# Nanobody substitutions against a Lactobacillaceae prophage protein

The target is a prophage protein from Lactobacillaceae: MYVKKKVEVNQLNFLVSEKVTSFTQTVDDTNYNVQTDGLGHKIIPAGTVYPTNDAKAIGVTYNEVDVTEGKQPVAVIQEGWLLGQHLPVAPSADAIKAMTTIHFKDIADLSTGTSGGQTGG

The starting nanobody, numbered sequentially along its chain, is: EVQLVESGGGLVQAGGFLRLSCELRGSSLSNVYIAWFRQAPGKEREFVAGMDENEFYTEFVKGRFTISRDNAKSTVYLQMSSLKPEDTAIYFCARDKDNKFSFNRGDFDYWGRGTQVTVSS

Predicted complex (target, then binder):
């Protein structure tokens, strides 16, 4: 089990407001946005459109989660104000439409296809 | 020195309402994450809801429970509505000494003694 969590005040740069409402969901290594880190761990980054980046989207993950060992709980934001350009993968138009209680302050930039501003890593 | 004191439990009919209180003694709520867990007979403690500036809920209480806080009273509340017999449990509030967000009971350092909620069918 991945035990270490790196949660710092103000480190979630895709939140417009700290006031979000999240619900627990389950993820595992079949998630479309799994990344392998330098230690071989399978990681789903915070800010991942969940469960998929399409019309089935229900929210955006609040926290990073290590799924190397299998299914893990994750907080999925279902209400709040976000910056879509700051997500690891820009939300699709279908995902934005499906997530009716998530408000993207940068929506005009998302509809032009502008990508989120994540540096590599 | 840091203490968590739960109150507000009791016996209620299905469909009823209860508000639990968790008073944090020995610290302010500033930058503090407080979580509610519950434990039904024969089961492990499970996450119910948590709060710092954000609200976190387990999916199965969605729309029925609301977490809130009063910083002046150093108190976190769990408003429970549409109660079901399945909600019968001892409810505990808990805090991590480093104010880290978590769903895992093993990540919490300070626990209250719990308050019994019994929902009659």
């Amino acid at each position: 089990m991945y035990v270490k969590k790196k949660v710092e005040v103000n480190q979630l740069n895709f939140l417009v407001s700290e006031k979000v409402t999240s619900f627990t969901q389950t993820v595992d290594d079949t998630n479309y946005n799994v990344q392998t880190d330098g230690l071989g761990h399978k990681i789903i980054p915070a800010g991942t459109v969940y469960p998929t980046n399409d019309a089935k989207a229900i929210g955006v993950t609040y926290n990073e989660v290590d799924v190397t060992e299998g299914k893990q709980p994750v907080a999925v934001i279902q209400e709040g104000w976000l910056l879509g350009q700051h997500l690891p993968v820009a939300p699709s138009a279908d995902a934005i439409k499906a997530m009716t209680t998530i408000h993207f302050k940068d929506i005009a930039d998302l509809s032009t296809g502008t990508s989120g501003g994540q540096t590599g890593g | 020195e840091v203490q968590l004191v739960e109150s507000g439990g009791g016996l209620v009919q299905a469909g009823g309402f209860l508000r639990l209180s968790c008073e944090l003694r020995g610290s302010s709520l500033s930058n503090v994450y407080i979580a509610w867990f519950r434990q039904a007979p024969g089961k492990e403690r499970e996450f119910v809801a948590g709060m710092d500036e954000n609200e976190f809920y387990t999916e199965f209480v969605k729309g029925r429970f609301t977490i809130s806080r009063d910083n002046a009273k150093s108190t976190v509340y769990l408003q429970m509505s549409s109660l079901k017999p399945e909600d019968t449990a001892i409810y505990f509030c808990a805090r991590d000494k480093d104010n880290k967000f978590s769903f895992n009971r093993g990540d919490f350092d300070y626990w209250g003694r719990g308050t019994q909620v019994t929902v009659s069918s």

All structures and changes in binding described here are computational predictions, unconfirmed by measurement.

## N54S and T58I

Both substitutions fall in the binder's CDR2. N54 lies against target V20 and hydrogen-bonds to target Y62 and the backbone of E18 and V20. T58 hydrogen-bonds to target T24.

Predicted affinity is far lower, and the starting design remains the running best. The candidate has no reliable placement on the target. Either change might disturb how this closely engaged stretch of CDR2 sits.

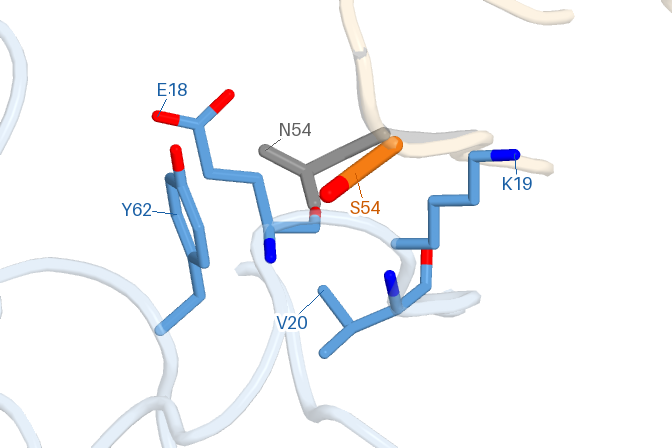
N54S overlaid on the earlier pose near target E18, K19, V20 and Y62, with the old side chain gray, the new one orange and target residues blue. The close-ups each come from a single predicted structure, whose polar contacts are dashed; a bond that most other predictions lack is treated as absent in the text.

## N54F and F56V

Binder N54 trades its polar contacts around target E18, V20 and Y62 for an aromatic ring. Binder F56, which rests against target S22, Y62 and A75, becomes valine.

The candidate is dropped, with much lower predicted affinity and no dependable pose. A ring may crowd position 54, while valine may leave empty space at 56.

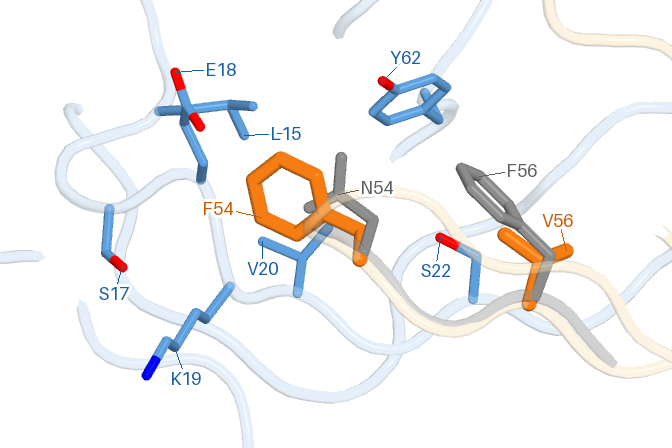
N54F and F56V overlaid on the earlier pose near target E18, V20, S22 and Y62.

## F103L and G106S

In the binder's CDR3, F103 sits against target T24, P73, V74 and A75. G106 has no consistent contact with the target.

Predicted affinity is higher, and both substitutions enter the running best. L103 touches the same residues as the ring did, and S106 makes no regular contact. Leucine may fit this mostly nonpolar patch more comfortably, although this pair alone cannot show which change matters.

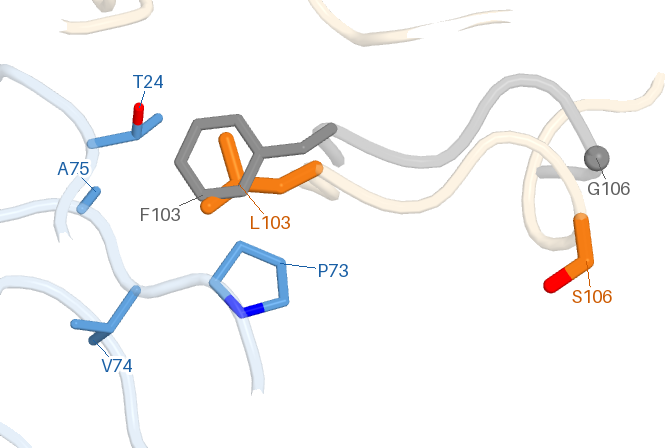
F103L and G106S, with target T24, P73, V74 and A75.

## N99G

Binder N99 lies in CDR3 and has no lasting contact with the target.

With glycine here, predicted affinity is higher, so the candidate becomes the running best. G99 makes no regular contact either, though binder N54 now also leans against target E18. Glycine permits backbone angles that other residues resist, and may let the loop settle more easily.

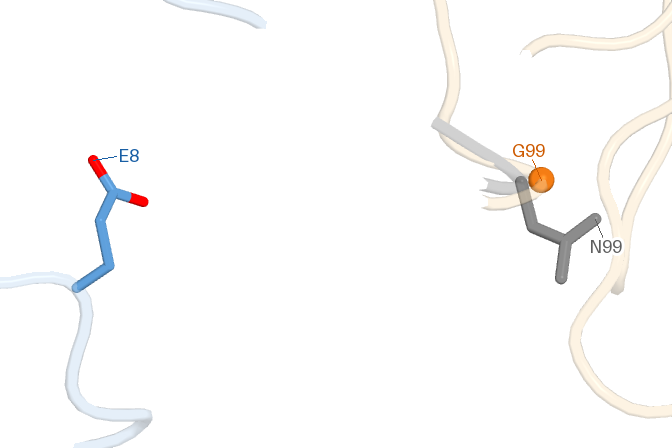
N99G, with target E8.

## L103F

This substitution restores the binder's original ring in place of L103, which contacts target T24, P73, V74 and A75.

Predicted affinity is lower, and leucine stays. F103 touches the same residues, and binder N54 gains a hydrogen bond to target Y62, so the contacts do not explain the decline. This single change does show that the predictions prefer leucine here, perhaps for its shape.

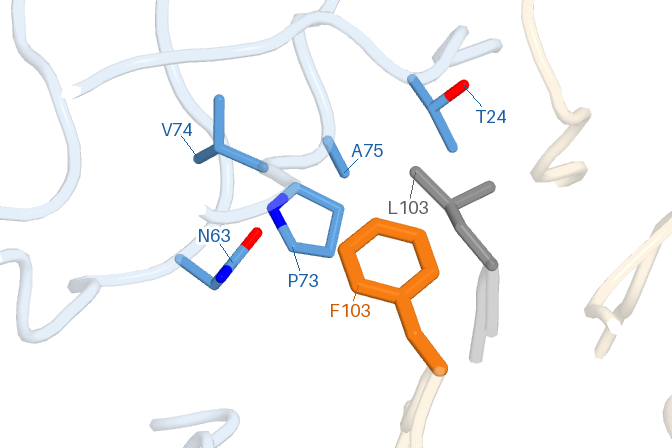
L103F, with target T24, N63, P73, V74 and A75.

## T58Y and L103V

Binder T58 hydrogen-bonds to target T24, and binder L103 covers T24 and the P73–A75 stretch.

The pair gives far lower predicted affinity and is set aside. No convincing complex emerges. Tyrosine may be too bulky beside T24, or valine too short to cover the nonpolar patch.

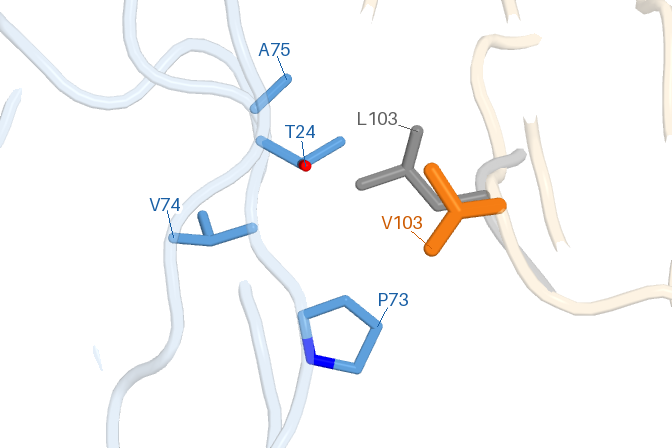
L103V overlaid on the earlier pose near target T24, P73, V74 and A75.

## N54D and Y57L

Binder N54 now hydrogen-bonds to the backbone of target E18, K19 and V20. Binder Y57 lies along target T21 and F23, while its backbone pairs with that of S22 and T24.

The running best holds, as predicted affinity is much lower and the candidate's placement is uncertain. Aspartate lacks asparagine's side-chain hydrogen-bond donor and brings negative charge near target E18. Leucine may also cover F23 less well than a ring.

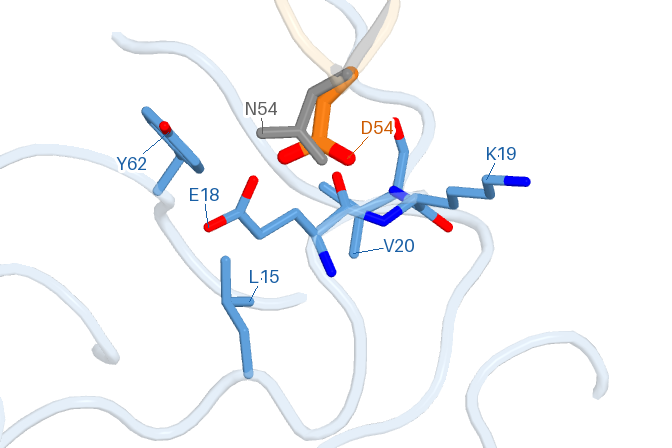
N54D overlaid on the earlier pose near target E18, K19, V20 and Y62.

## F56I and L103Y

These binder positions share a neighbor, target A75. F56 also touches target S22 and Y62, while L103 also touches T24, P73 and V74.

Predicted affinity is far lower, and neither substitution is kept. The model finds no reliable binding arrangement. Isoleucine cannot reproduce a flat ring at 56, and tyrosine may be too large or polar at 103.

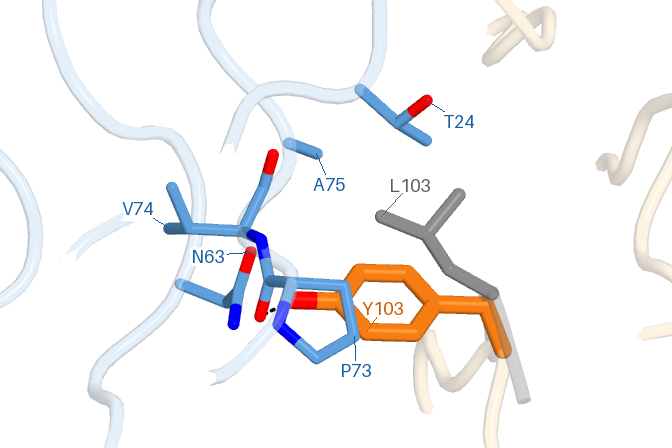
L103Y, with target T24, N63, P73, V74 and A75.

## D52S and L103V

Binder D52, in CDR2, only grazes target Y62. Binder L103 spans target T24, P73, V74 and A75.

This candidate has much lower predicted affinity and is discarded. S52 makes no regular contact, and V103 reaches only P73. Binder F101 shifts from target Y62 to A75, binder N54 stops leaning on target E18, and binder E59 loses its backbone hydrogen bond to target T24. Valine appears too short for the patch, though D52S may contribute to the wider loosening.

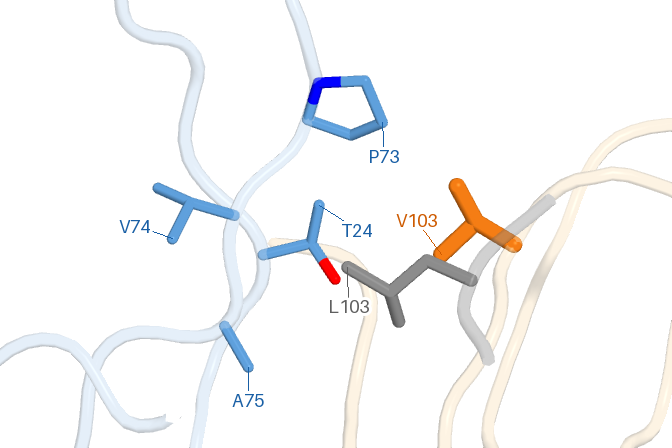
L103V, with target T24, P73, V74 and A75.

## F56L and Y57W

Two adjacent CDR2 rings change together. Binder F56 meets target S22, Y62 and A75, and binder Y57 meets T21 and F23 while pairing with the target backbone.

Far lower predicted affinity leaves the running best unchanged. With no trustworthy pose, the cause is uncertain. Leucine may underfill one site, or tryptophan may overfill the other and strain the backbone pairing.

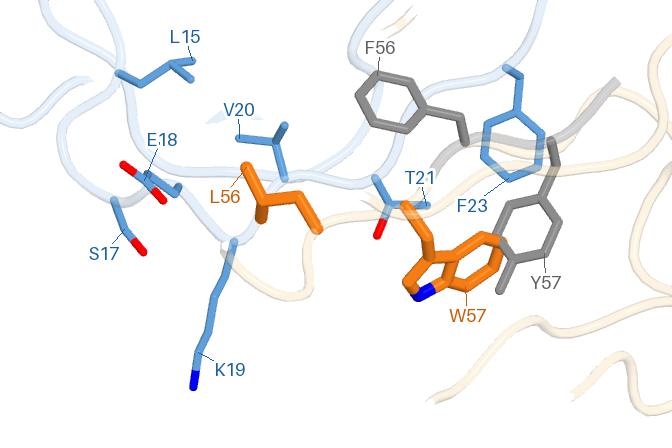
Y57W and F56L overlaid on the earlier pose near target V20, T21 and F23.

## N54V and F101R

Binder N54 hydrogen-bonds along the backbone of target E18–V20. In CDR3, binder F101 rests against target Y62 and N63.

Predicted affinity is again far lower, so both original residues stay. The candidate cannot be placed with confidence. Valine branches close to the backbone and may restrict CDR2, while arginine puts a flexible, charged chain where a ring met an uncharged surface.

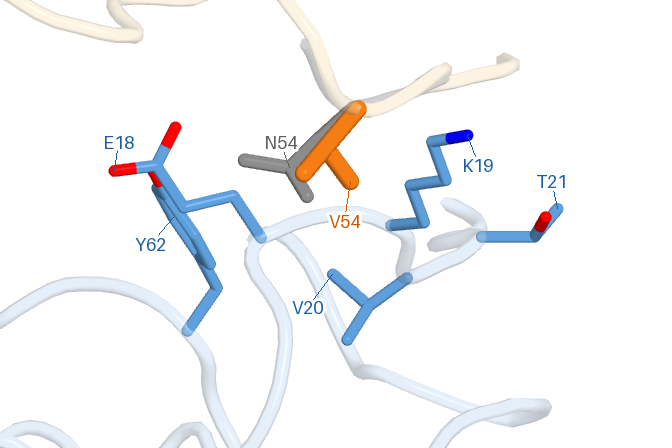
N54V overlaid on the earlier pose near target E18, K19, V20, T21 and Y62.

## E53L and Y57H

In CDR2, binder E53 touches target E18, which carries the same charge. Binder Y57 covers target T21 and F23.

The candidate is not retained: its predicted affinity is much lower, and its pose is unresolved. Removing a like charge might be expected to help, which casts some suspicion on the smaller, more polar histidine at 57. E53L could still have a cost of its own.

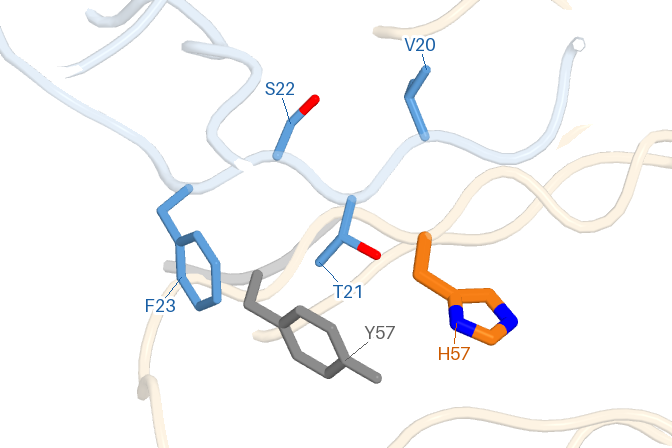
Y57H overlaid on the earlier pose near target V20, T21, S22 and F23.

## F56Y and T58S

Binder F56, against target S22, Y62 and A75, gains a hydroxyl. Binder T58, hydrogen-bonded to target T24, loses a methyl group.

Even these conservative changes give far lower predicted affinity, and the running best stands. No reliable complex is obtained. There may be no room for the added hydroxyl, or threonine's branching may help hold the binder strand in shape.

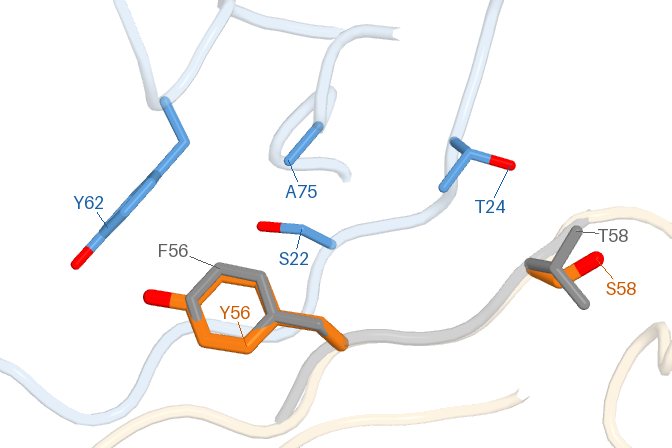
F56Y and T58S overlaid on the earlier pose near target S22, T24, Y62 and A75.

## N54G and D96N

Binder N54 touches target E18 and V20 and hydrogen-bonds to the E18–V20 backbone. Binder D96, in CDR3, has no persistent target contact.

Predicted affinity is higher, and the pair is carried into the running best. G54 forms a backbone-to-backbone hydrogen bond with target E18, while N96 still makes no regular contact. Target A75 gains binder F101 as a neighbor and loses F56, and binder T58 gives up its hydrogen bond to target T24.

Glycine and asparagine both tolerate unusual backbone angles, so conformation may matter more at 54 than side-chain bonding. Removing the charge at 96 could also account for the gain.

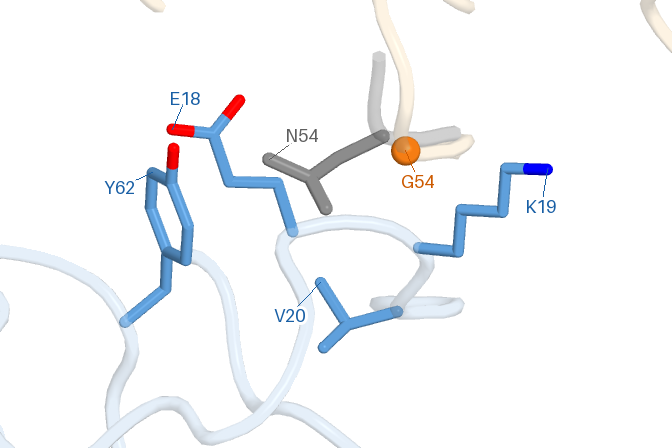
N54G, with target E18, K19, V20 and Y62.

## G54M and G99N

Both binder glycines receive side chains. G54 bonds through its backbone to target E18, and G99 has no regular target contact.

Predicted affinity is far lower, and the glycines stay. M54 touches target L15, E18, V20 and Y62 but lacks the backbone bond. N99 makes no consistent contact, and binder F56 regains target A75. The added contacts evidently do not ensure a better design. G99N undoes an earlier gain, and methionine may also strain CDR2.

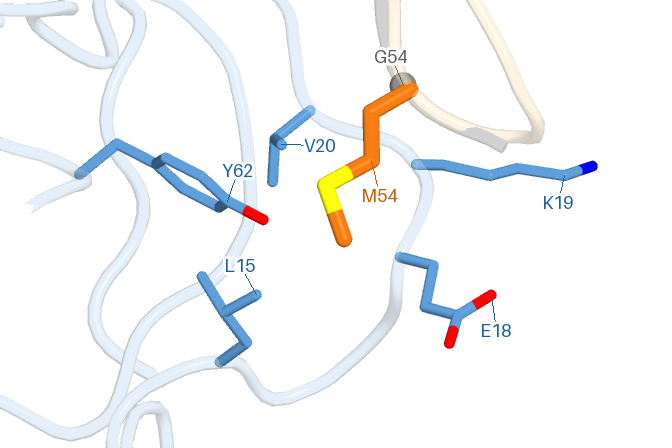
G54M, with target L15, E18, K19, V20 and Y62.

## F56R and L103K

Positive charges replace two nonpolar binder residues. F56 now lies against target S22 and Y62, and L103 against P73, V74 and A75.

With much lower predicted affinity and no credible pose, the candidate is dropped. Neither patch offers an acidic partner, so burying these charges is probably costly.

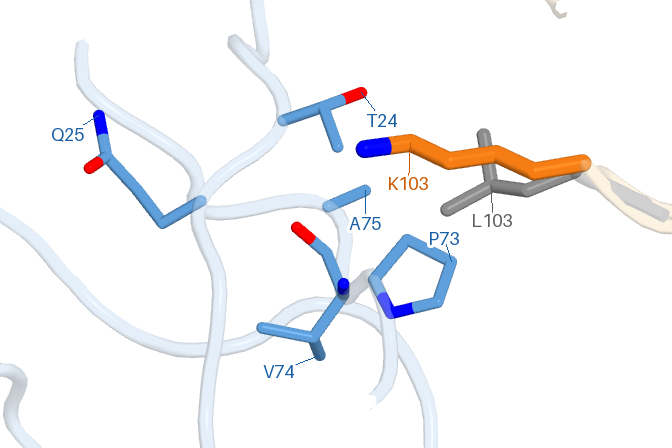
L103K overlaid on the earlier pose near target T24, Q25, P73, V74 and A75.

## The resulting design

The best design overall carries N54G, D96N, N99G, F103L and G106S. Its predicted affinity is far higher than that of the starting nanobody, and its interface is modelled with confidence.

Its sequence is: EVQLVESGGGLVQAGGFLRLSCELRGSSLSNVYIAWFRQAPGKEREFVAGMDEGEFYTEFVKGRFTISRDNAKSTVYLQMSSLKPEDTAIYFCARNKDGKFSLNRSDFDYWGRGTQVTVSS

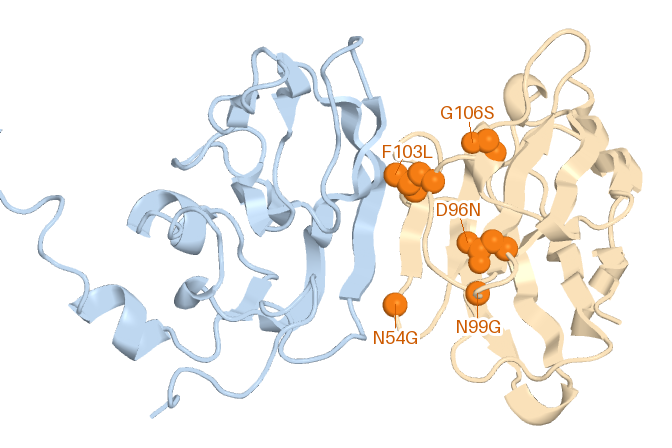
The whole final complex, with the target pale blue, the binder pale orange and the side chains that differ from the start as orange spheres.

## What this target wants from a binder

The predictions favor a CDR2 that pairs with the target's V20–T24 strand through the backbones of binder E55 and Y57. They favor keeping binder F56 against target S22 and Y62, and binder Y57 against target T21 and F23. At the far end of this strand, binder E59 hydrogen-bonds to target Q25, while framework K62 touches target F23 and hydrogen-bonds to Q78. Neither of these two binder residues is varied.

In CDR3, the favored arrangement places the ring of F101 against target Y62, N63 and A75, and a medium-sized nonpolar side chain at 103 against target P73–A75. Leucine at 103 and glycine at 99 each have support from a single substitution. Glycine at 54, beside target E18, is favored only in combination with D96N, and G106S is likewise never tested alone.

The predictions argue against bulky or branched residues at binder position 54, replacements for F56, Y57 or T58, a shorter or larger residue at 103, and positive charges at 56, 101 or 103. Most of these warnings come from paired substitutions, so they apply more firmly to the combinations than to any one residue.